Client: What are the target and the starting binder?

Consultant: The target is a DUF2591 domain-containing protein from Cupriavidus: MKVSEIDGPLLDYWAAKAEWGDAKIVDGDVLGGAGSDWVGRPFSPTTLWAQAGPLIEKERIKLLPPEADRLVWLAEVGQAQGLDASPLVAAMRAFVAAKFGEEVPAE

The starting design is an 81-residue minibinder: QPYGQFIRLVHFARNPDQAAGAITSVIKRYPLRRQARFFRAVAEALRRRAGDDEDRLEVADRLERLRRKTRRALRRLARRA

Predicted complex (target, then binder):
Amino acid sequence: MKVSEIDGPLLDYWAAKAEWGDAKIVDGDVLGGAGSDWVGRPFSPTTLWAQAGPLIEKERIKLLPPEADRLVWLAEVGQAQGLDASPLVAAMRAFVAAKFGEEVPAE
Amino acid sequence: QPYGQFIRLVHFARNPDQAAGAITSVIKRYPLRRQARFFRAVAEALRRRAGDDEDRLEVADRLERLRRKTRRALRRLARRA
Repeated sequence: MKVSEIDGPLLDYWAAKAEWGDAKIVDGDVLGGAGSDWVGRPFSPTTLWAQAGPLIEKERIKLLPPEADRLVWLAEVGQAQGLDASPLVAAMRAFVAAKFGEEVPAE
Repeated sequence: QPYGQFIRLVHFARNPDQAAGAITSVIKRYPLRRQARFFRAVAEALRRRAGDDEDRLEVADRLERLRRKTRRALRRLARRA
């Protein structure tokens, strides 16, 4: 799977793997990793600022808003980048790509 | 020219996968019926303006597949109503 093509729960899953090294899905929800504020609770950094914000700060994810010539948010982590209409999806794509590269296993 | 902002995302993206994902993220903010029309319109604009740009053709093919997927979802919703 290409990191640039995933979103929603699948991107949340890979963000959890990037952050905690492992990820768990229960009843369609990605769960927070052990030792986190979200342990055993739904983890959705692609939609919840409270969950994404600490990651953005810790990883120093650069965020640039849309412009006339780029209709989407741009996020950067080192050499990796993410593009999306959502700043959180852009940020998580950049974070996941920085950790795993542009391609992740199916499942 | 029509849809120029979408076409320019092919320029900013590092590869066709990223371009298609970015374009899709914008289109998905519209109602489902309008999404199908947008996918078609942007794909057609990319093909019309492709010249020798294989990335535009590849993105157009991806958007047309997304249009077909969106049409199937619309048909499922219509049957459940």

Client: Where do they meet?

Consultant: Mainly the binder's first two helices and their connecting loop cover target residues Asp69 to Val72, Gln79 to Ala85, and Lys2 to Glu5. All structures and binding effects here are computed, not measured.

Client: What does Q5R+R49E do to the binder?

Consultant: Gln5, in helix 1, rests on target Leu71; Arg49, in helix 3, has no lasting target contact. The pair outperforms the start in silico and becomes the working design. Arg5 keeps the Leu71 contact, Glu49 stays clear, and binder Phe12 gains a backbone hydrogen bond to target Gln81. Neither substitution can be credited separately.

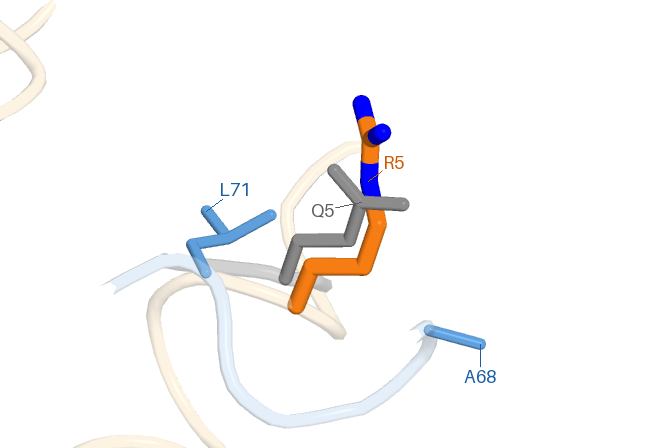
Q5R near target Ala68 and Leu71, with the old side chain gray, the new one orange and target residues blue. Only one of the repeated predictions is pictured each time, with dashes for its possible hydrogen bonds; only those that persist from model to model count as bonds in the text.

Client: And Q18H?

Consultant: Gln18, in helix 2, lies against target Ser4 and hydrogen-bonds to Gln81, including its backbone. The predicted effect is strongly negative. No reliable binding arrangement emerges, perhaps because histidine's ring cannot reproduce the flexible amide's bonds.

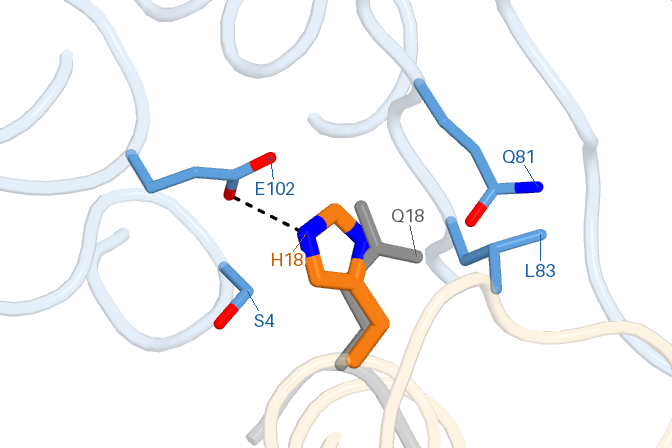
Q18H with target Ser4, Gln81 and Leu83.

Client: What about R14P?

Consultant: Arg14, in the connecting loop, bonds to the backbone of target Gln79 and leans on Gln81. This variant underperforms badly in silico. Its placement is uncertain; proline cannot donate a hydrogen bond and may distort the loop.

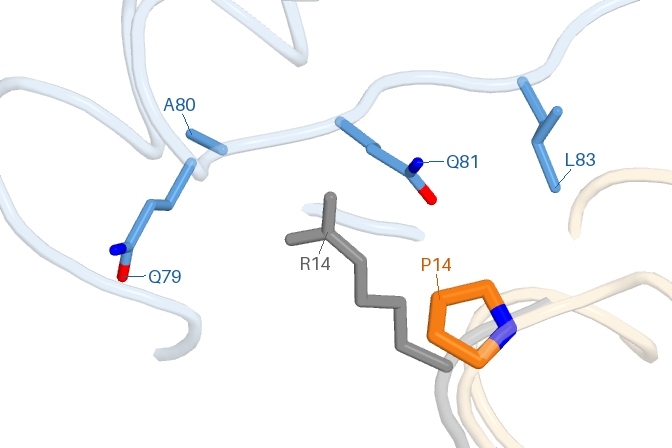
R14P with target Gln79 and Gln81.

Client: How does A41G fare?

Consultant: Ala41, in helix 3, makes no steady target contact. The predicted effect is neutral, so the working design stands. Glycine makes none either, which probably explains it.

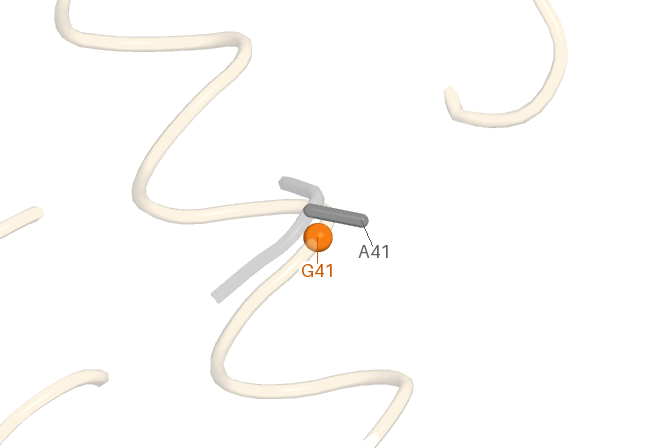
A41G, with no target residue close enough to draw.

Client: And R8Y?

Consultant: Arg8, in helix 1, only grazes target Asp69 in the working design. The variant underperforms in silico. Tyrosine lies against target Asp69 and Arg70, while binder Leu9 loses Arg70, and Phe12 loses Asp69 and its Gln81 bond, gaining target Leu83. The ring may displace its neighbors.

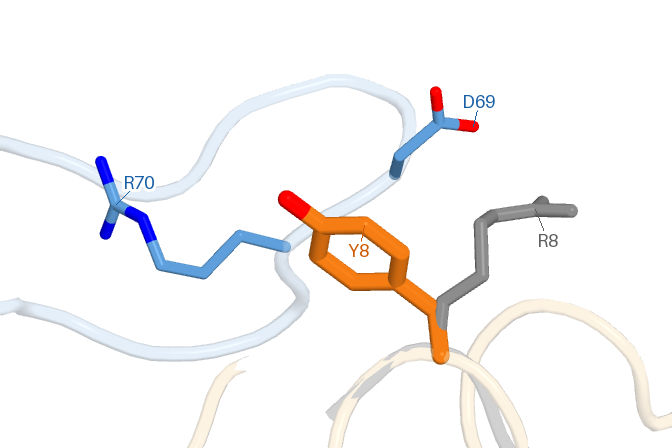
R8Y with target Asp69 and Arg70.

Client: What happens with D17S?

Consultant: Asp17, in helix 2, forms a salt bridge with target Lys2 and a backbone bond to Ser4, but sits near the target's negative Glu5. The predicted effect is positive, making this the working design. Serine keeps the Lys2 contact and backbone bond, and adds hydrogen bonds to Ser4 and Glu5. Those bonds and the relieved repulsion likely outweigh the lost salt bridge.

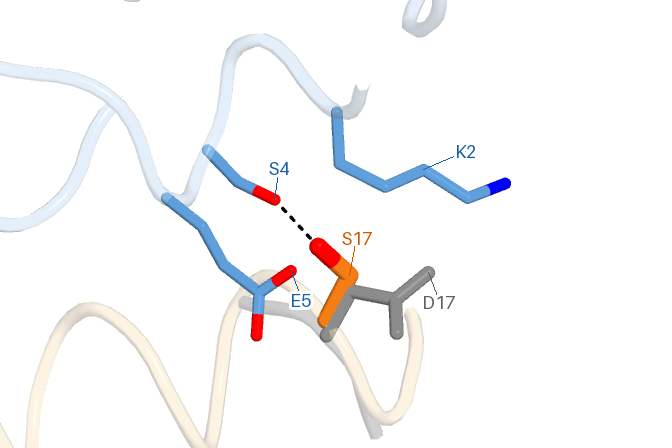
D17S with target Lys2, Ser4 and Glu5.

Client: And R8S+Q18H?

Consultant: Arg8 brushes target Asp69, and Gln18 bonds to target Ser4 and Gln81. Together the substitutions underperform in silico. The binder shifts: Ser8 has no steady contact, and His18 touches target Ser4, Gln81 and Leu83 without hydrogen bonds. Given its earlier result, histidine is the likelier cause.

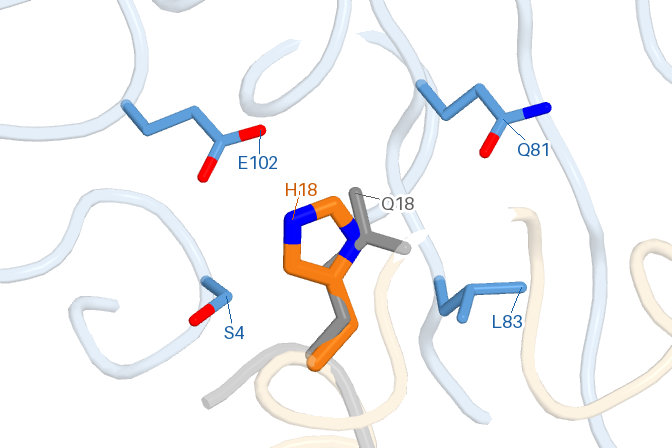
Q18H with target Ser4, Gln81 and Leu83.

Client: What about R8K?

Consultant: It replaces the same glancing contact with target Asp69. The prediction is essentially unchanged, and arginine stays. Lysine makes a salt bridge with Asp69, but binder Arg29 loses its bond to target Ala85, possibly offsetting any gain.

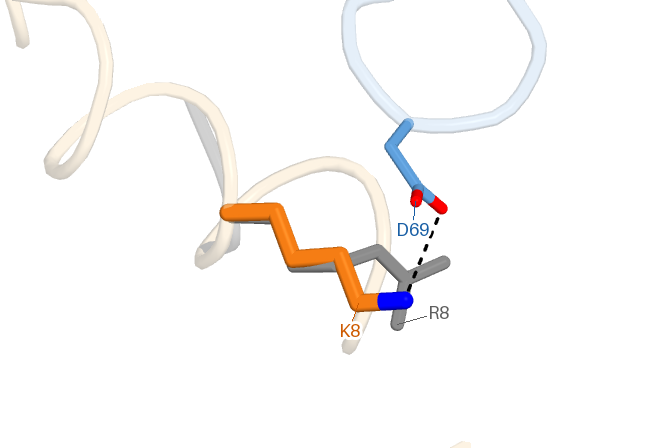
R8K with target Asp69.

Client: And R8S alone?

Consultant: Again the light touch on target Asp69 is at stake. The variant ties with the working design in silico and is not kept. Ser8 bonds to Asp69's backbone, while binder Ser17 loses its backbone bond to target Ser4. A positive charge seems dispensable here, which further implicates histidine in the paired variant.

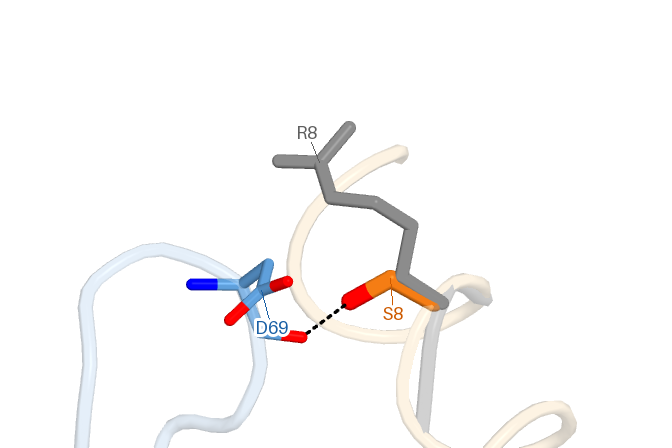
R8S with target Asp69.

Client: How does R14P fare with Ser17 present?

Consultant: Arg14 still engages target Gln79 and Gln81. Here too, the predicted effect is strongly negative. Proline scarcely reaches Gln81, and binder Phe12 and Gln18 both lose bonds to it, suggesting that the loop supports the contacts on either side.

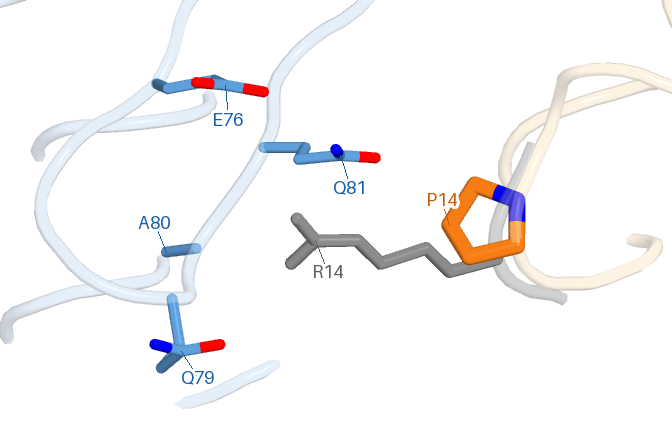
R14P with target Gln79 and Gln81.

Client: What about S17D+V26I?

Consultant: Ser17 bonds to target Ser4 and Glu5; Val26, in helix 2, rests on target Leu71. The pair underperforms by a wide margin in silico. Aspartate regains the Lys2 salt bridge but loses those bonds and puts like charges together, while isoleucine also reaches target Val72. Undoing D17S probably contributes; isoleucine's share is unknown.

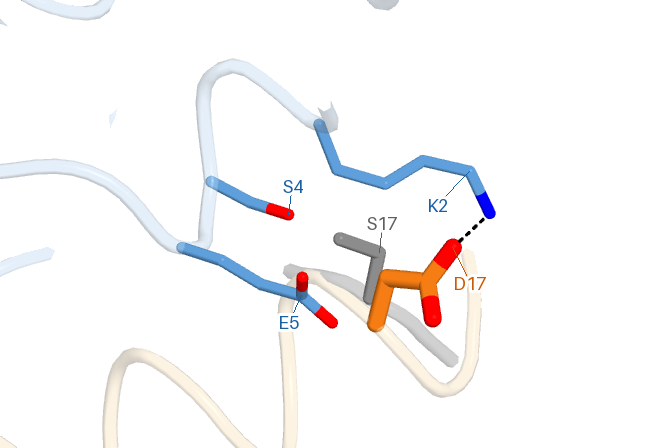
S17D with target Lys2, Ser4 and Glu5.

Client: And A20V?

Consultant: Ala20, in helix 2, just skims target Glu5. The predicted effect is negligible, so alanine remains. Valine sits against Glu5, but binder Ser17 loses a bond to target Ser4, perhaps an even trade.

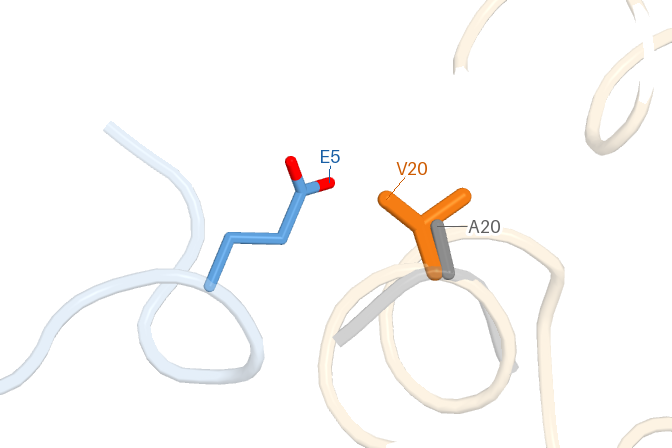
A20V with target Glu5.

Client: What does Q18F+R56M do?

Consultant: Gln18 links target Ser4 and Gln81; Arg56, in helix 4, has no persistent target contact. In silico, the variant severely underperforms. No dependable complex is predicted. Phenylalanine, bulky and lacking an amide, is the likelier cause, though it is not tried alone.

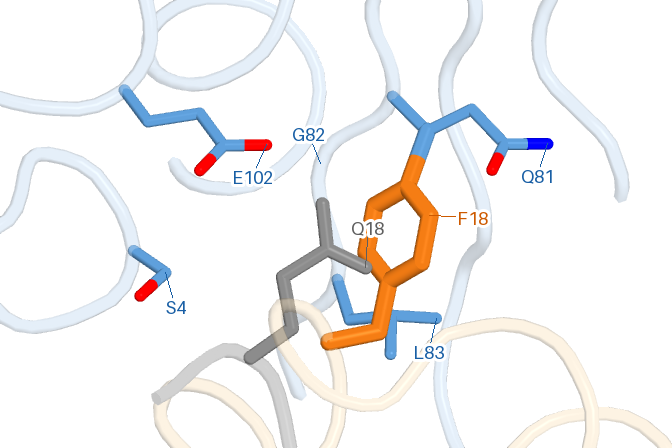
Q18F with target Ser4, Gln81 and Leu83.

Client: And S25A?

Consultant: Ser25, in helix 2, touches target Asp84 and Ala85 and bonds to Ala85's backbone. The predicted effect is large and negative. Alanine keeps only Asp84; binder Leu9 and Ala22 also lose target Val72, and Ser17 loses its Glu5 bond. The hydroxyl apparently helps seat the whole helix.

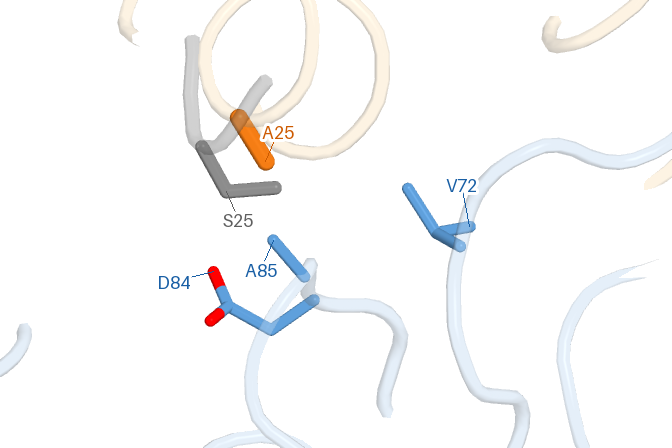
S25A with target Val72, Asp84 and Ala85.

Client: What about F12L?

Consultant: Phe12, in helix 1, covers target Asp69 and Arg70, and its backbone bonds to target Gln81. Leucine underperforms in silico. It retains only Arg70, and binder Leu9 loses target Arg70 and Val72. The broad ring probably fits this surface better.

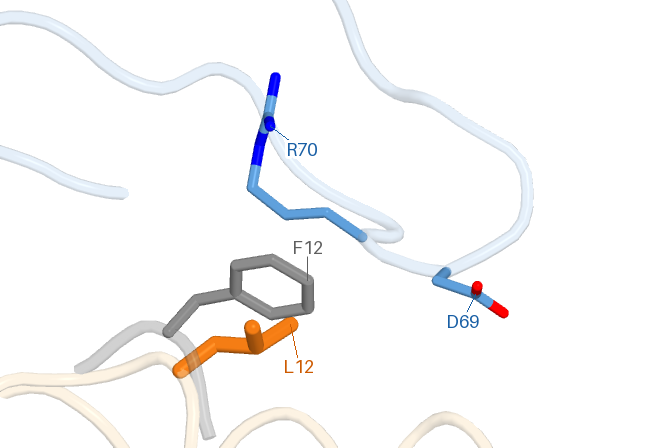
F12L with target Asp69 and Arg70.

Client: And R5Y+F12I?

Consultant: Arg5 rests on target Leu71, and Phe12 engages target Asp69, Arg70 and Gln81. For this pair, the predicted effect is sharply negative. Tyrosine keeps Leu71, while isoleucine holds only Arg70. Losing the phenylalanine ring plausibly hurts again, but tyrosine may contribute.

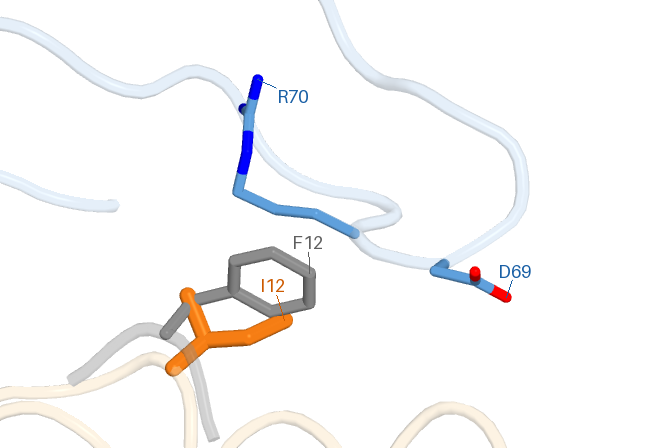
F12I with target Asp69 and Arg70.

Client: What about S17D+Q18L?

Consultant: These neighbors hydrogen-bond to target Ser4, Glu5 and Gln81. The variant heavily underperforms in silico. The binder moves, Asp17 again pairs with target Lys2 while facing Glu5, and Leu18 touches Gln81 without bonding. Both substitutions likely weaken the polar network.

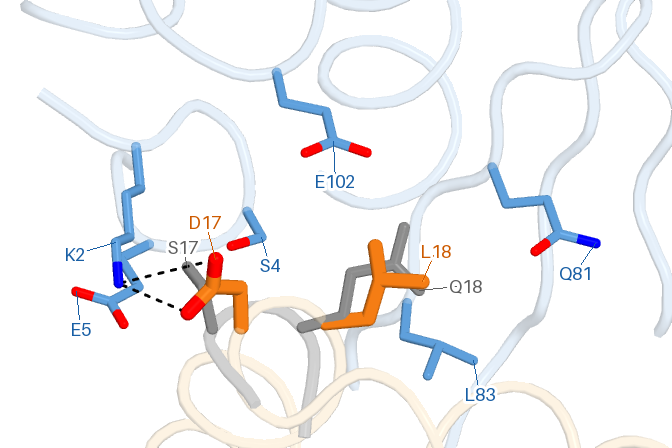
S17D+Q18L with target Lys2, Ser4, Glu5 and Gln81.

Client: Which design comes out best overall?

Consultant: The one carrying Q5R+D17S+R49E, which far outperforms the start in silico and has a confidently predicted interface: QPYGRFIRLVHFARNPSQAAGAITSVIKRYPLRRQARFFRAVAEALRREAGDDEDRLEVADRLERLRRKTRRALRRLARRA

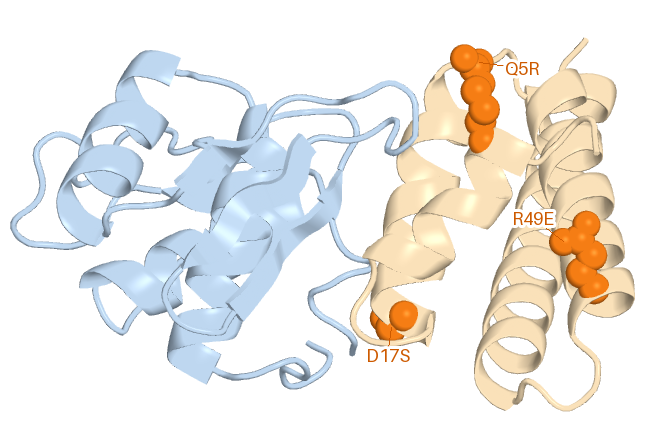
The final complex, target pale blue and binder pale orange, with side chains that differ from the start as orange spheres.

Client: So what does this target want from a binder?

Consultant: The predictions favor hydrogen bonds to its backbone: binder Arg14 to target Gln79, Gln18 to Gln81, and Ser25 to Ala85. They also favor a small, neutral hydroxyl at binder position 17, beside target Ser4 and Glu5, and phenylalanine at 12, over target Asp69 and Arg70. Binder Leu9, Ala22 and Val26 cover the target's hydrophobic Leu71, Val72 and Leu83, though none is varied alone. Arg5 and Glu49 are supported only as a pair.

Binder position 8 tolerates lysine or serine, 20 valine, and 41 glycine, without predicted gain. The predictions argue against tyrosine at 8, smaller aliphatic residues at 12, proline at 14, aspartate at 17, and giving up the amide at 18 or the hydroxyl at 25.